The starting design is an antibody Fv modelled against the bacterial toxin Doc. Its VH loops lie across Doc's C-terminal stretch and reach the N-terminus, while VL rests against a neighbouring helix.

Target: MRCVAWRSEWRKRAALDLPQRLRVVHKLQLDELGGQEGVRDEGLLDSALQRPRNQWAYAQADPAMMAAVYAHGIAKNHPFIDGNKRTAGVVCDTFLALNGFLVEASNNEWYEAVLGLAAGEVSDQQFAQWLRDHLVESAR

Starting design: VH: EVKLLESGPGLVAPSESLSITCTISGFELTHYRVSWIRQPPGKGLEWLGVIWPNGDTYFNSLFKSRLSITRDNSKSQVFLEMDSLQTDDTAMYYCAKGRIYNPGQYWGQGTSVTVSS VL: EIVMTQSPKFMSTSIGDRVNITCKATQNVNNYVTWYQQKPGQSPQALIFLATRRHTGVPARFTGSGSGTDFTLTINNVKSEDLADYFCLQHFDAQLTFGSGTKLEIK

This is the structural model for those sequences.
């Protein structure tokens, strides 16, 4: 889907695929890096995943802002027992990848951006702006 | 450092075709869109079209029937083809590197094309 | 097609002045507006993206404002090197359109 004129179809696909992909990615991170897997609160997870859909309804949403709201929801709501900060970064990347985008940044830059969001030092609007400065298209 | 360089024929006879190559260095073409823009002498900028990393293209509807844009990521090149040139196609032709939120981050120096008998 | 109506077409100003250049879109383009500077004999250079964000290296005296349909490029404390043509561009849809341009002259 094209970013300059977002089509409504990507919103439907991202919303349907993301919850299942997120659970898989969360488990893979824990298998590699450790921690207790599982969802601590299904209601908080559902809330975090619904926020970007609500944001889109206000016609101000773009791919970066939606990715930021997903990441912020996971980082703030803590729906998983462990790995919420890492999962916030991965949900951001996963949403963007489903929509044909990549974040062009070094691993350290990416880590610091996600950490700032998770620590509450950077708002989701500020994180979205950081994404807009670093977003490129995938050559799929 | 990022560089784009247009290379074209300079002079084209009316009704013939134009072919311009944009050669890119200082970044990986694979992840960036490349736009083509022209500027007739003493006039403003006219967007012609864009090619995305995945090869998808969009063209200015006024020129769509005459334009083709292709890319070769391995050669770091993007190509503009325009058919059936007329004298009012005389212009400076530019390529520009862009991203989703900034479609013209860096521009080439342009190549002059004159359409004349 | 979204038309960007840019004004003024010409402006003559003095060093130190404040200059406003406007673009008006025929429909909502959110904040998908970029501004370019083209100095004599040069290709265009990026100034502002997303209506308000300065490109790397652009002096703070250049500011962009607006959203929706009305956009302004402001040059505070004009300097002699600001002699150029200025263009807005919308990229809200796939049919990108430039404003007609503003020629800024320094007295």

Structures and outcomes here all come from computational predictions assessed at the interface, with nothing measured. Numbering runs sequentially along each chain. Binder residues carry VH or VL, and target residues are marked Doc. Each variant is compared with the template, meaning the best design so far.

With VL p.Tyr32Ser, the binder is predicted to grip the target worse. This CDR-L1 tyrosine only grazes Doc Val4 and Asp62, yet the serine variant cannot be placed reliably. Such light contact explains little, though the ring may help support the surrounding loops.

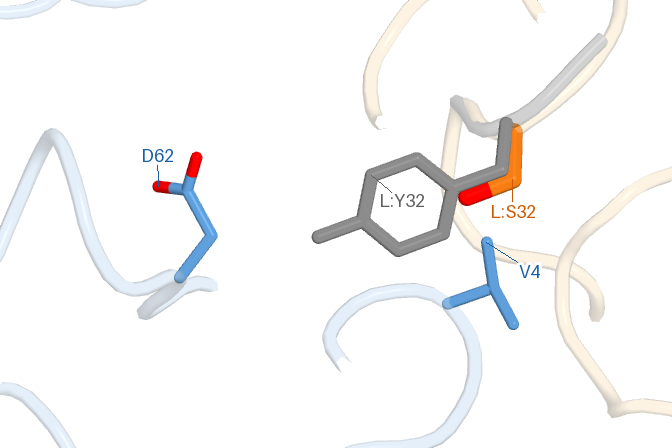
VL p.Tyr32Ser laid onto the template's pose near Doc Val4 and Asp62, with the old side chain gray, the new one orange and target residues blue. Only one of the repeated predictions is pictured each time, with dashes for its possible hydrogen bonds; the description keeps to bonds found in a majority of the models.

The VL p.Arg53Leu variant probably binds worse, going by the prediction. In CDR-L2, the arginine hydrogen-bonds to Doc Gln129 and forms a salt bridge with Doc Asp133. Leucine can do neither, and the variant's pose is uncertain. This polar face of the helix seems to want a charged partner.

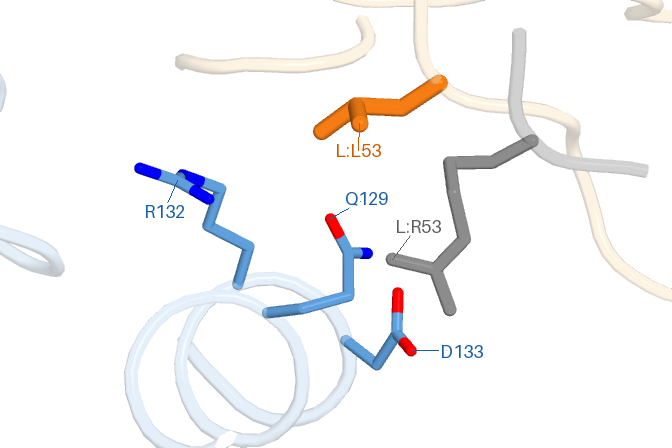
VL p.Arg53Leu beside Doc Gln129, Arg132 and Asp133.

VH p.Arg33Gly is a predicted setback. The CDR-H1 arginine lies against Doc Glu137 and pairs with its charge. Glycine removes the side chain and loosens the backbone, either of which might explain why no dependable pose emerges.

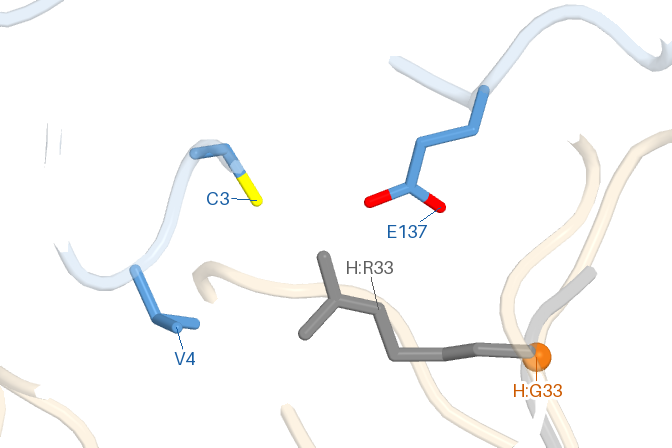
VH p.Arg33Gly overlaid on the template's pose, with Doc Cys3, Val4 and Glu137.

With VH p.Arg33Tyr, the modelled grip is weaker. Tyrosine keeps bulk but cannot make the salt bridge to Doc Glu137, and the placement is again unclear. On this template, a ring apparently does not make up for the charge.

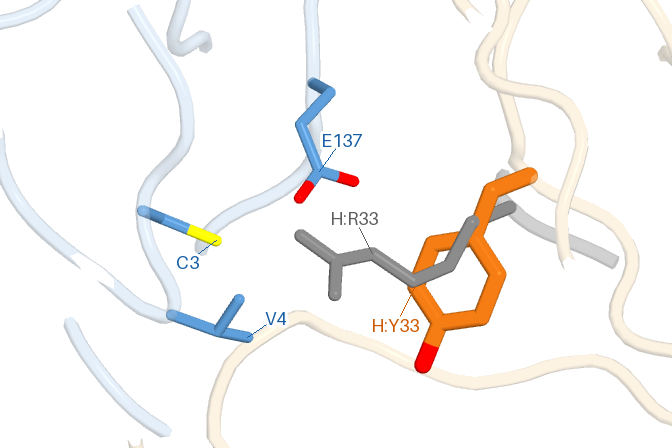
VH p.Arg33Tyr overlaid on the template's pose, with Doc Cys3, Val4 and Glu137.

The VH p.Ile100Leu variant is expected to bind better. Isoleucine in CDR-H3 packs against Doc Phe101. Leucine keeps that contact, reaches Doc Pro63 and gains a backbone hydrogen bond to Doc Glu137. Next door, VH Arg99 shifts its hydrogen bond from the backbone of Doc Asp133 to that of Arg132. Moving the branch point away from the backbone plausibly lets the loop seat better. This becomes the template.

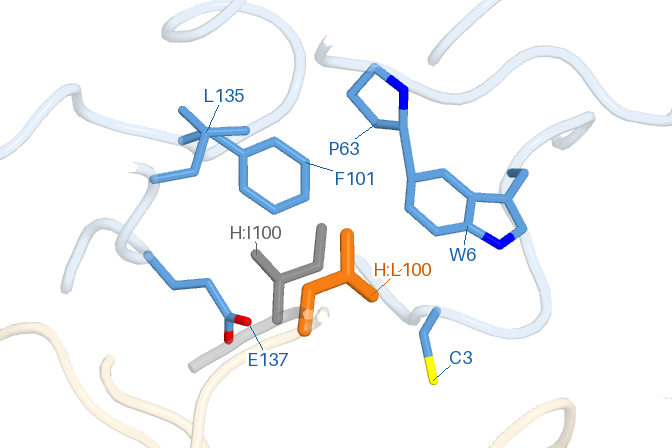
VH p.Ile100Leu among Doc Cys3, Trp6, Pro63, Phe101, Leu135 and Glu137.

VH p.Tyr101Ile is likely a large setback for predicted binding. This CDR-H3 tyrosine nestles among Doc Asp62, Ala64, Arg132 and Leu135, hydrogen-bonding to Asp62 and the Ala64 backbone. The isoleucine variant has no trustworthy pose, which suggests that the site needs a long, flat side chain with a polar tip.

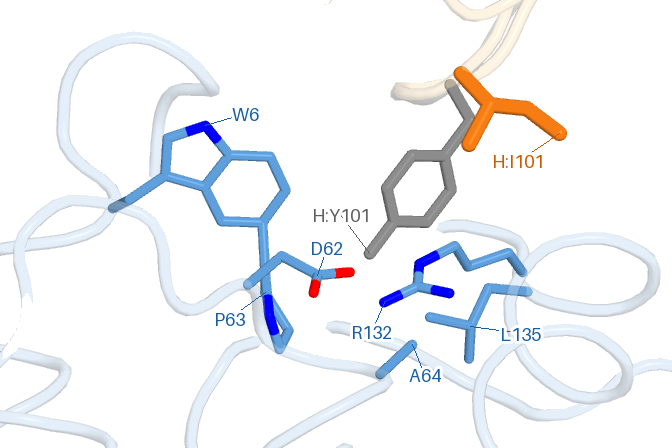
VH p.Tyr101Ile laid onto the template's pose, with Doc Trp6, Asp62, Pro63, Ala64, Arg132 and Leu135.

With VH p.Tyr32Arg, the computed grip is far worse. The CDR-H1 tyrosine hydrogen-bonds to Doc Glu104 and packs against it and Doc Val136. Arginine could in principle pair with the glutamate, but the model settles on no clear arrangement. A flexible charged chain may be a poor substitute for a ring that holds its hydroxyl in place.

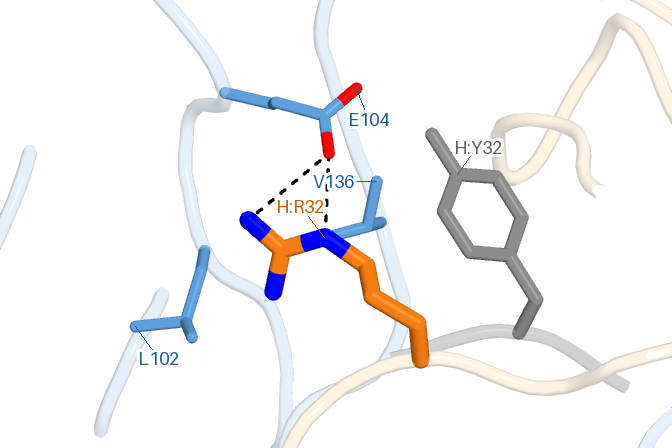
VH p.Tyr32Arg near Doc Leu102, Glu104 and Val136.

The VL p.Phe92Asp variant binds better in the prediction. The CDR-L3 phenylalanine only brushes Doc Cys3 and Val4, whereas aspartate meets Doc Arg7 in a salt bridge. Elsewhere, VH Trp52 and Tyr58 leave Doc Arg2, VH Trp52 picks up Doc Trp6, and VH Arg33 stops packing against Doc Glu137. Trading an underused hydrophobic ring for a matched charge is a reasonable explanation, and the edit is carried forward.

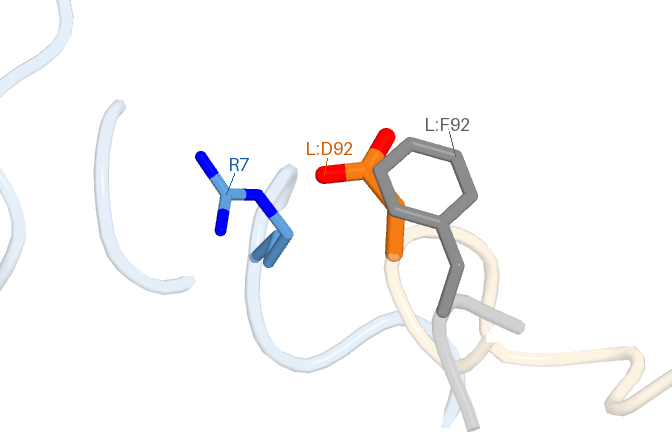
VL p.Phe92Asp beside Doc Arg7.

VH p.Tyr32Phe is a major predicted setback. Phenylalanine keeps the ring that lies against Doc Val136 but lacks the hydroxyl that bonds to Doc Glu104, and the variant cannot be positioned with confidence. Taken with the arginine result, this suggests that both ring and hydroxyl matter.

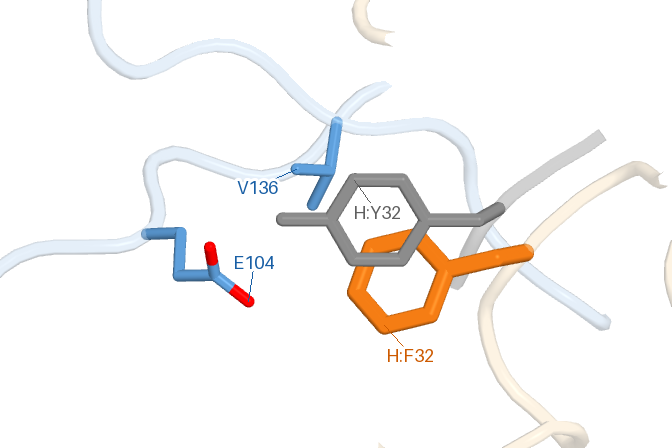
VH p.Tyr32Phe overlaid on the template's pose, with Doc Glu104 and Val136.

With VH p.Thr30Pro, the binder is expected to hold the target far less well. The threonine only skims Doc Glu137 and Ala139, so direct contact hardly accounts for the loss of a reliable pose. Proline restricts the backbone and may distort CDR-H1.

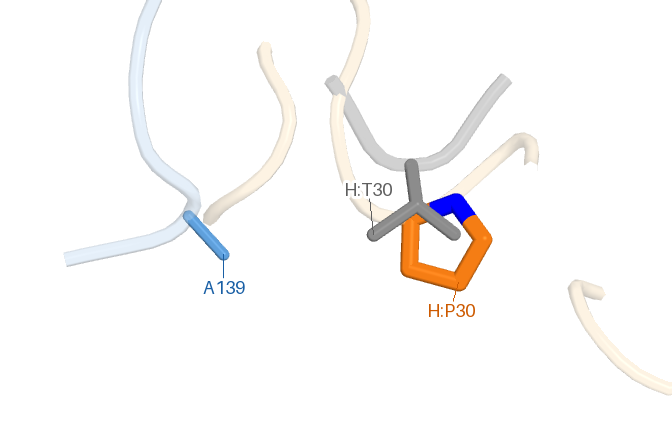
VH p.Thr30Pro near Doc Ala139.

The VL p.Gln95Pro variant probably binds better, as modelled. Neither residue makes steady contact with Doc. The gains appear in VH, where Arg33 hydrogen-bonds to the backbone of Doc Ala5, and Trp52 bonds to the backbone of Doc Val4 and packs against Ala5. Proline is common here in kappa CDR-L3 loops and may steady a shape that helps the adjacent VH surface. The template takes this edit.

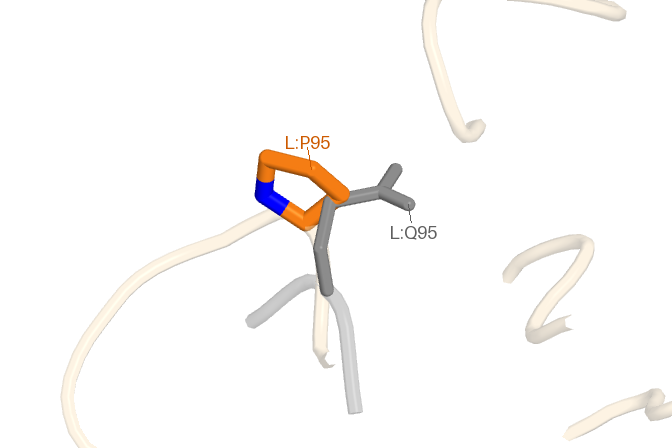
VL p.Gln95Pro, with no target residue close enough to be drawn.

VL p.His91Tyr is likely a step back in computed binding. Both side chains make only glancing contact with Doc Trp6. The variant loses the hydrogen bonds from VH Arg33 and Trp52 to Doc's N-terminal backbone, along with the contact between VH Pro53 and Doc Ser138. The larger ring may nudge neighbouring loops without adding anything itself.

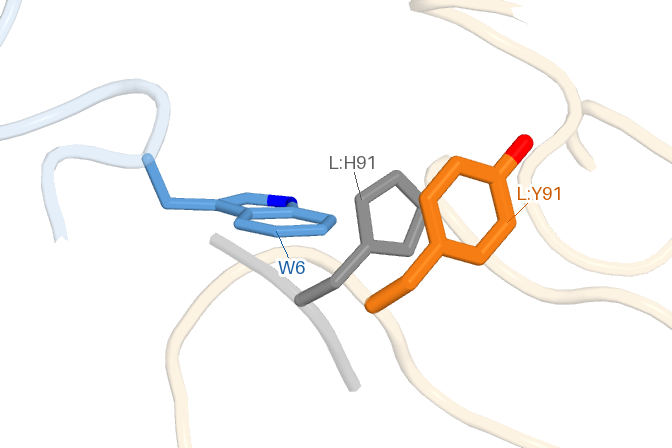
VL p.His91Tyr beside Doc Trp6.

With VH p.Asp56Glu, the predicted grip is about the same. Either acid in this CDR-H2 position rests against Doc Cys3, so the extra length seems to make little difference. The template keeps aspartate.

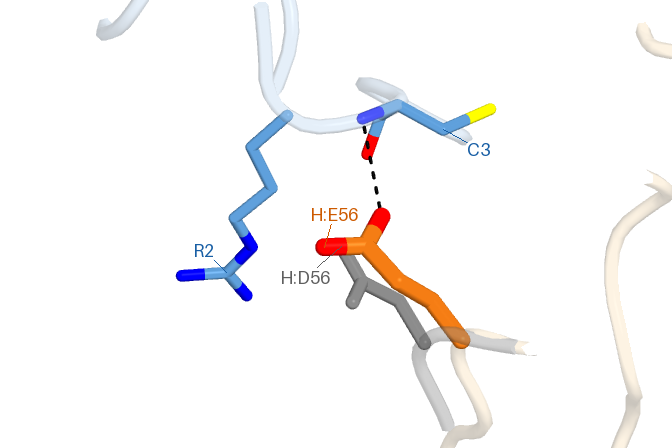
VH p.Asp56Glu near Doc Arg2 and Cys3.

The VL p.Leu50Ser variant is expected to bind worse. The CDR-L2 leucine packs against Doc Arg132, while serine merely grazes Doc Gln129, and VH Pro53 also loses touch with Doc Ser138. Arginine has a long hydrocarbon stem, which leucine presumably covers better than a small polar residue can.

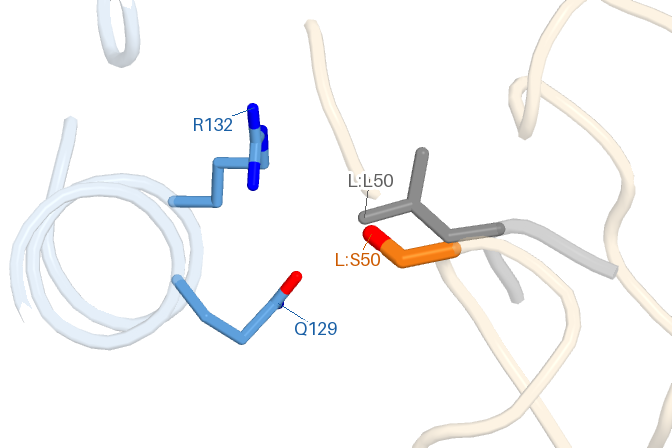
VL p.Leu50Ser beside Doc Gln129 and Arg132.

VH p.Arg33Tyr together with VL p.Tyr32Phe is a large predicted improvement. VH position 33 gives up its salt bridge to Doc Glu137 and its hydrogen bond to the Ala5 backbone, and packs against Doc Trp6 instead. VL position 32 moves from Doc Arg7 to Asp62. In VH, Thr30 gains contact with Doc Ala139, Trp52 with Doc Glu137 and Tyr58 with Doc Glu9, while His31 lets go of Doc Leu102, Val136 and Glu137.

The same VH edit fared worse alone on the starting design. The intervening edits may have arranged Doc Trp6 so that a ring now suits this position, or the VL edit may be essential. Neither edit is tested alone on this template, so the credit stays with the pair, and both are carried forward.

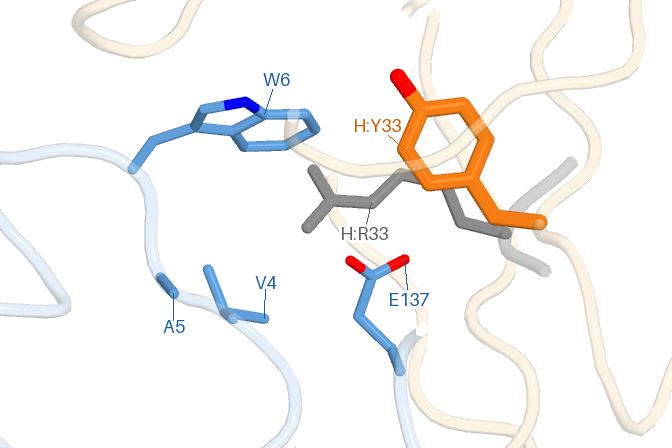
VH p.Arg33Tyr among Doc Val4, Ala5, Trp6 and Glu137.

With VH p.Thr30Val and VH p.Leu100Ile, the modelled grip is far worse. Valine loses the threonine's contact with Doc Ala139. Isoleucine keeps Doc Phe101 but leaves Trp6 for Leu135, Val136 and Glu137, and drops the backbone hydrogen bond. VH Arg99 gains a salt bridge to Doc Glu104, but VH Tyr32 loses its hold on Doc Glu104 and Val136, and VH Tyr33 comes off Doc Trp6. This fits the earlier preference for leucine, although the two edits cannot be separated here.

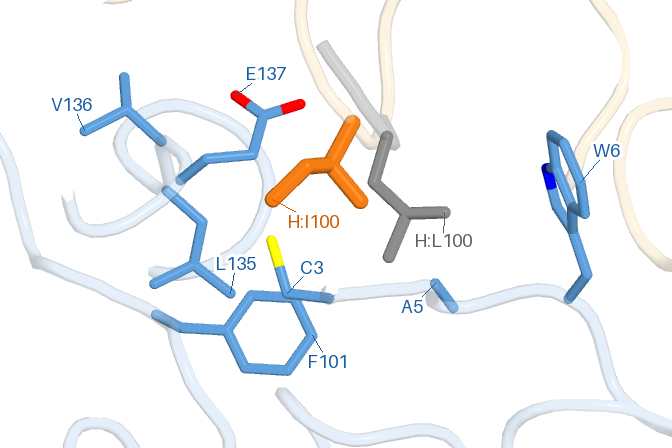
VH p.Leu100Ile among Doc Cys3, Ala5, Trp6, Phe101, Leu135, Val136 and Glu137.

The VL p.Leu96Gly variant is predicted to bind far worse. This CDR-L3 leucine packs against Doc Trp6, which glycine scarcely reaches. VH Tyr33 and Val50 lose that tryptophan too, and VH Tyr58 leaves Doc Glu9. VH His31 regains its contacts with Doc Val136 and Glu137, evidently without compensating. The leucine appears to form one wall of a pocket shared by both chains.

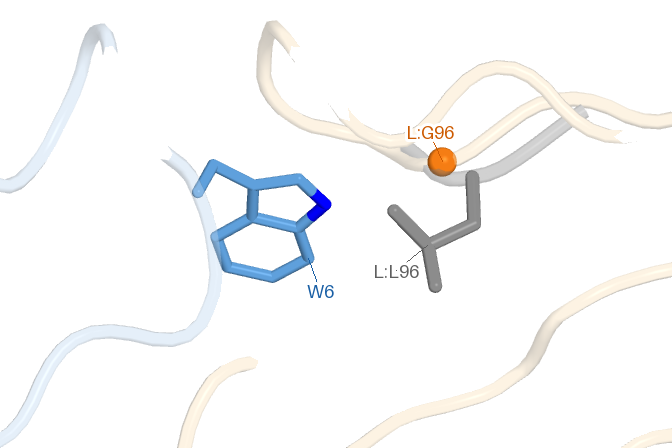
VL p.Leu96Gly beside Doc Trp6.

The best design overall carries VH p.Arg33Tyr and p.Ile100Leu with VL p.Tyr32Phe, p.Phe92Asp and p.Gln95Pro. It is predicted to bind far better than the start, and its interface is modelled with confidence.

Final design: VH: EVKLLESGPGLVAPSESLSITCTISGFELTHYYVSWIRQPPGKGLEWLGVIWPNGDTYFNSLFKSRLSITRDNSKSQVFLEMDSLQTDDTAMYYCAKGRLYNPGQYWGQGTSVTVSS VL: EIVMTQSPKFMSTSIGDRVNITCKATQNVNNFVTWYQQKPGQSPQALIFLATRRHTGVPARFTGSGSGTDFTLTINNVKSEDLADYFCLQHDDAPLTFGSGTKLEIK

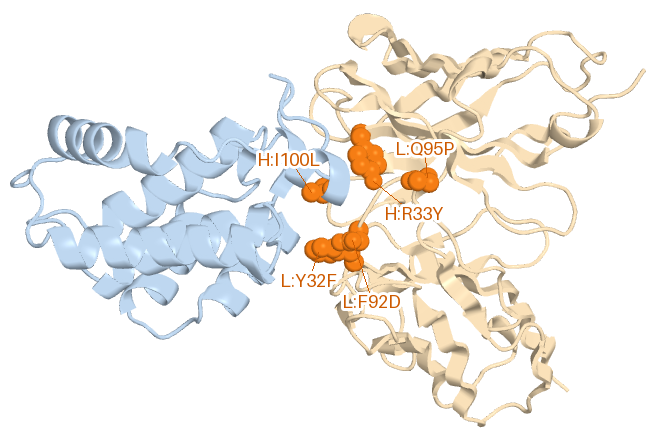
The whole final complex, with the target pale blue, the binder pale orange and side chains that differ from the start as orange spheres.

For this target, the predictions favor a hydrophobic and aromatic pocket around Doc Trp6, built from VH Tyr33, Trp47, Val50, Trp52 and Leu100 with VL Ala94 and Leu96. They favor tyrosines that both pack and hydrogen-bond, with VH Tyr32 facing Doc Glu104 and VH Tyr101 facing Doc Asp62 and Ala64. Around the edge they favor matched charges, VL Asp92 for Doc Arg7 and VL Arg53 for Doc Asp133, plus the nonpolar VL Leu50 against Doc Arg132. Proline at VL 95 appears to help indirectly, and VH 56 accepts either acid.

The predictions argue against replacing those two VH tyrosines, shrinking VL Leu50 or Leu96, swapping VL 32 for a small residue, enlarging VL His91, and putting proline at VH 30 or isoleucine at VH 100. The preference at VH 33 depends on context, with arginine favored in the starting design and tyrosine favored alongside VL Phe32 and the other retained edits.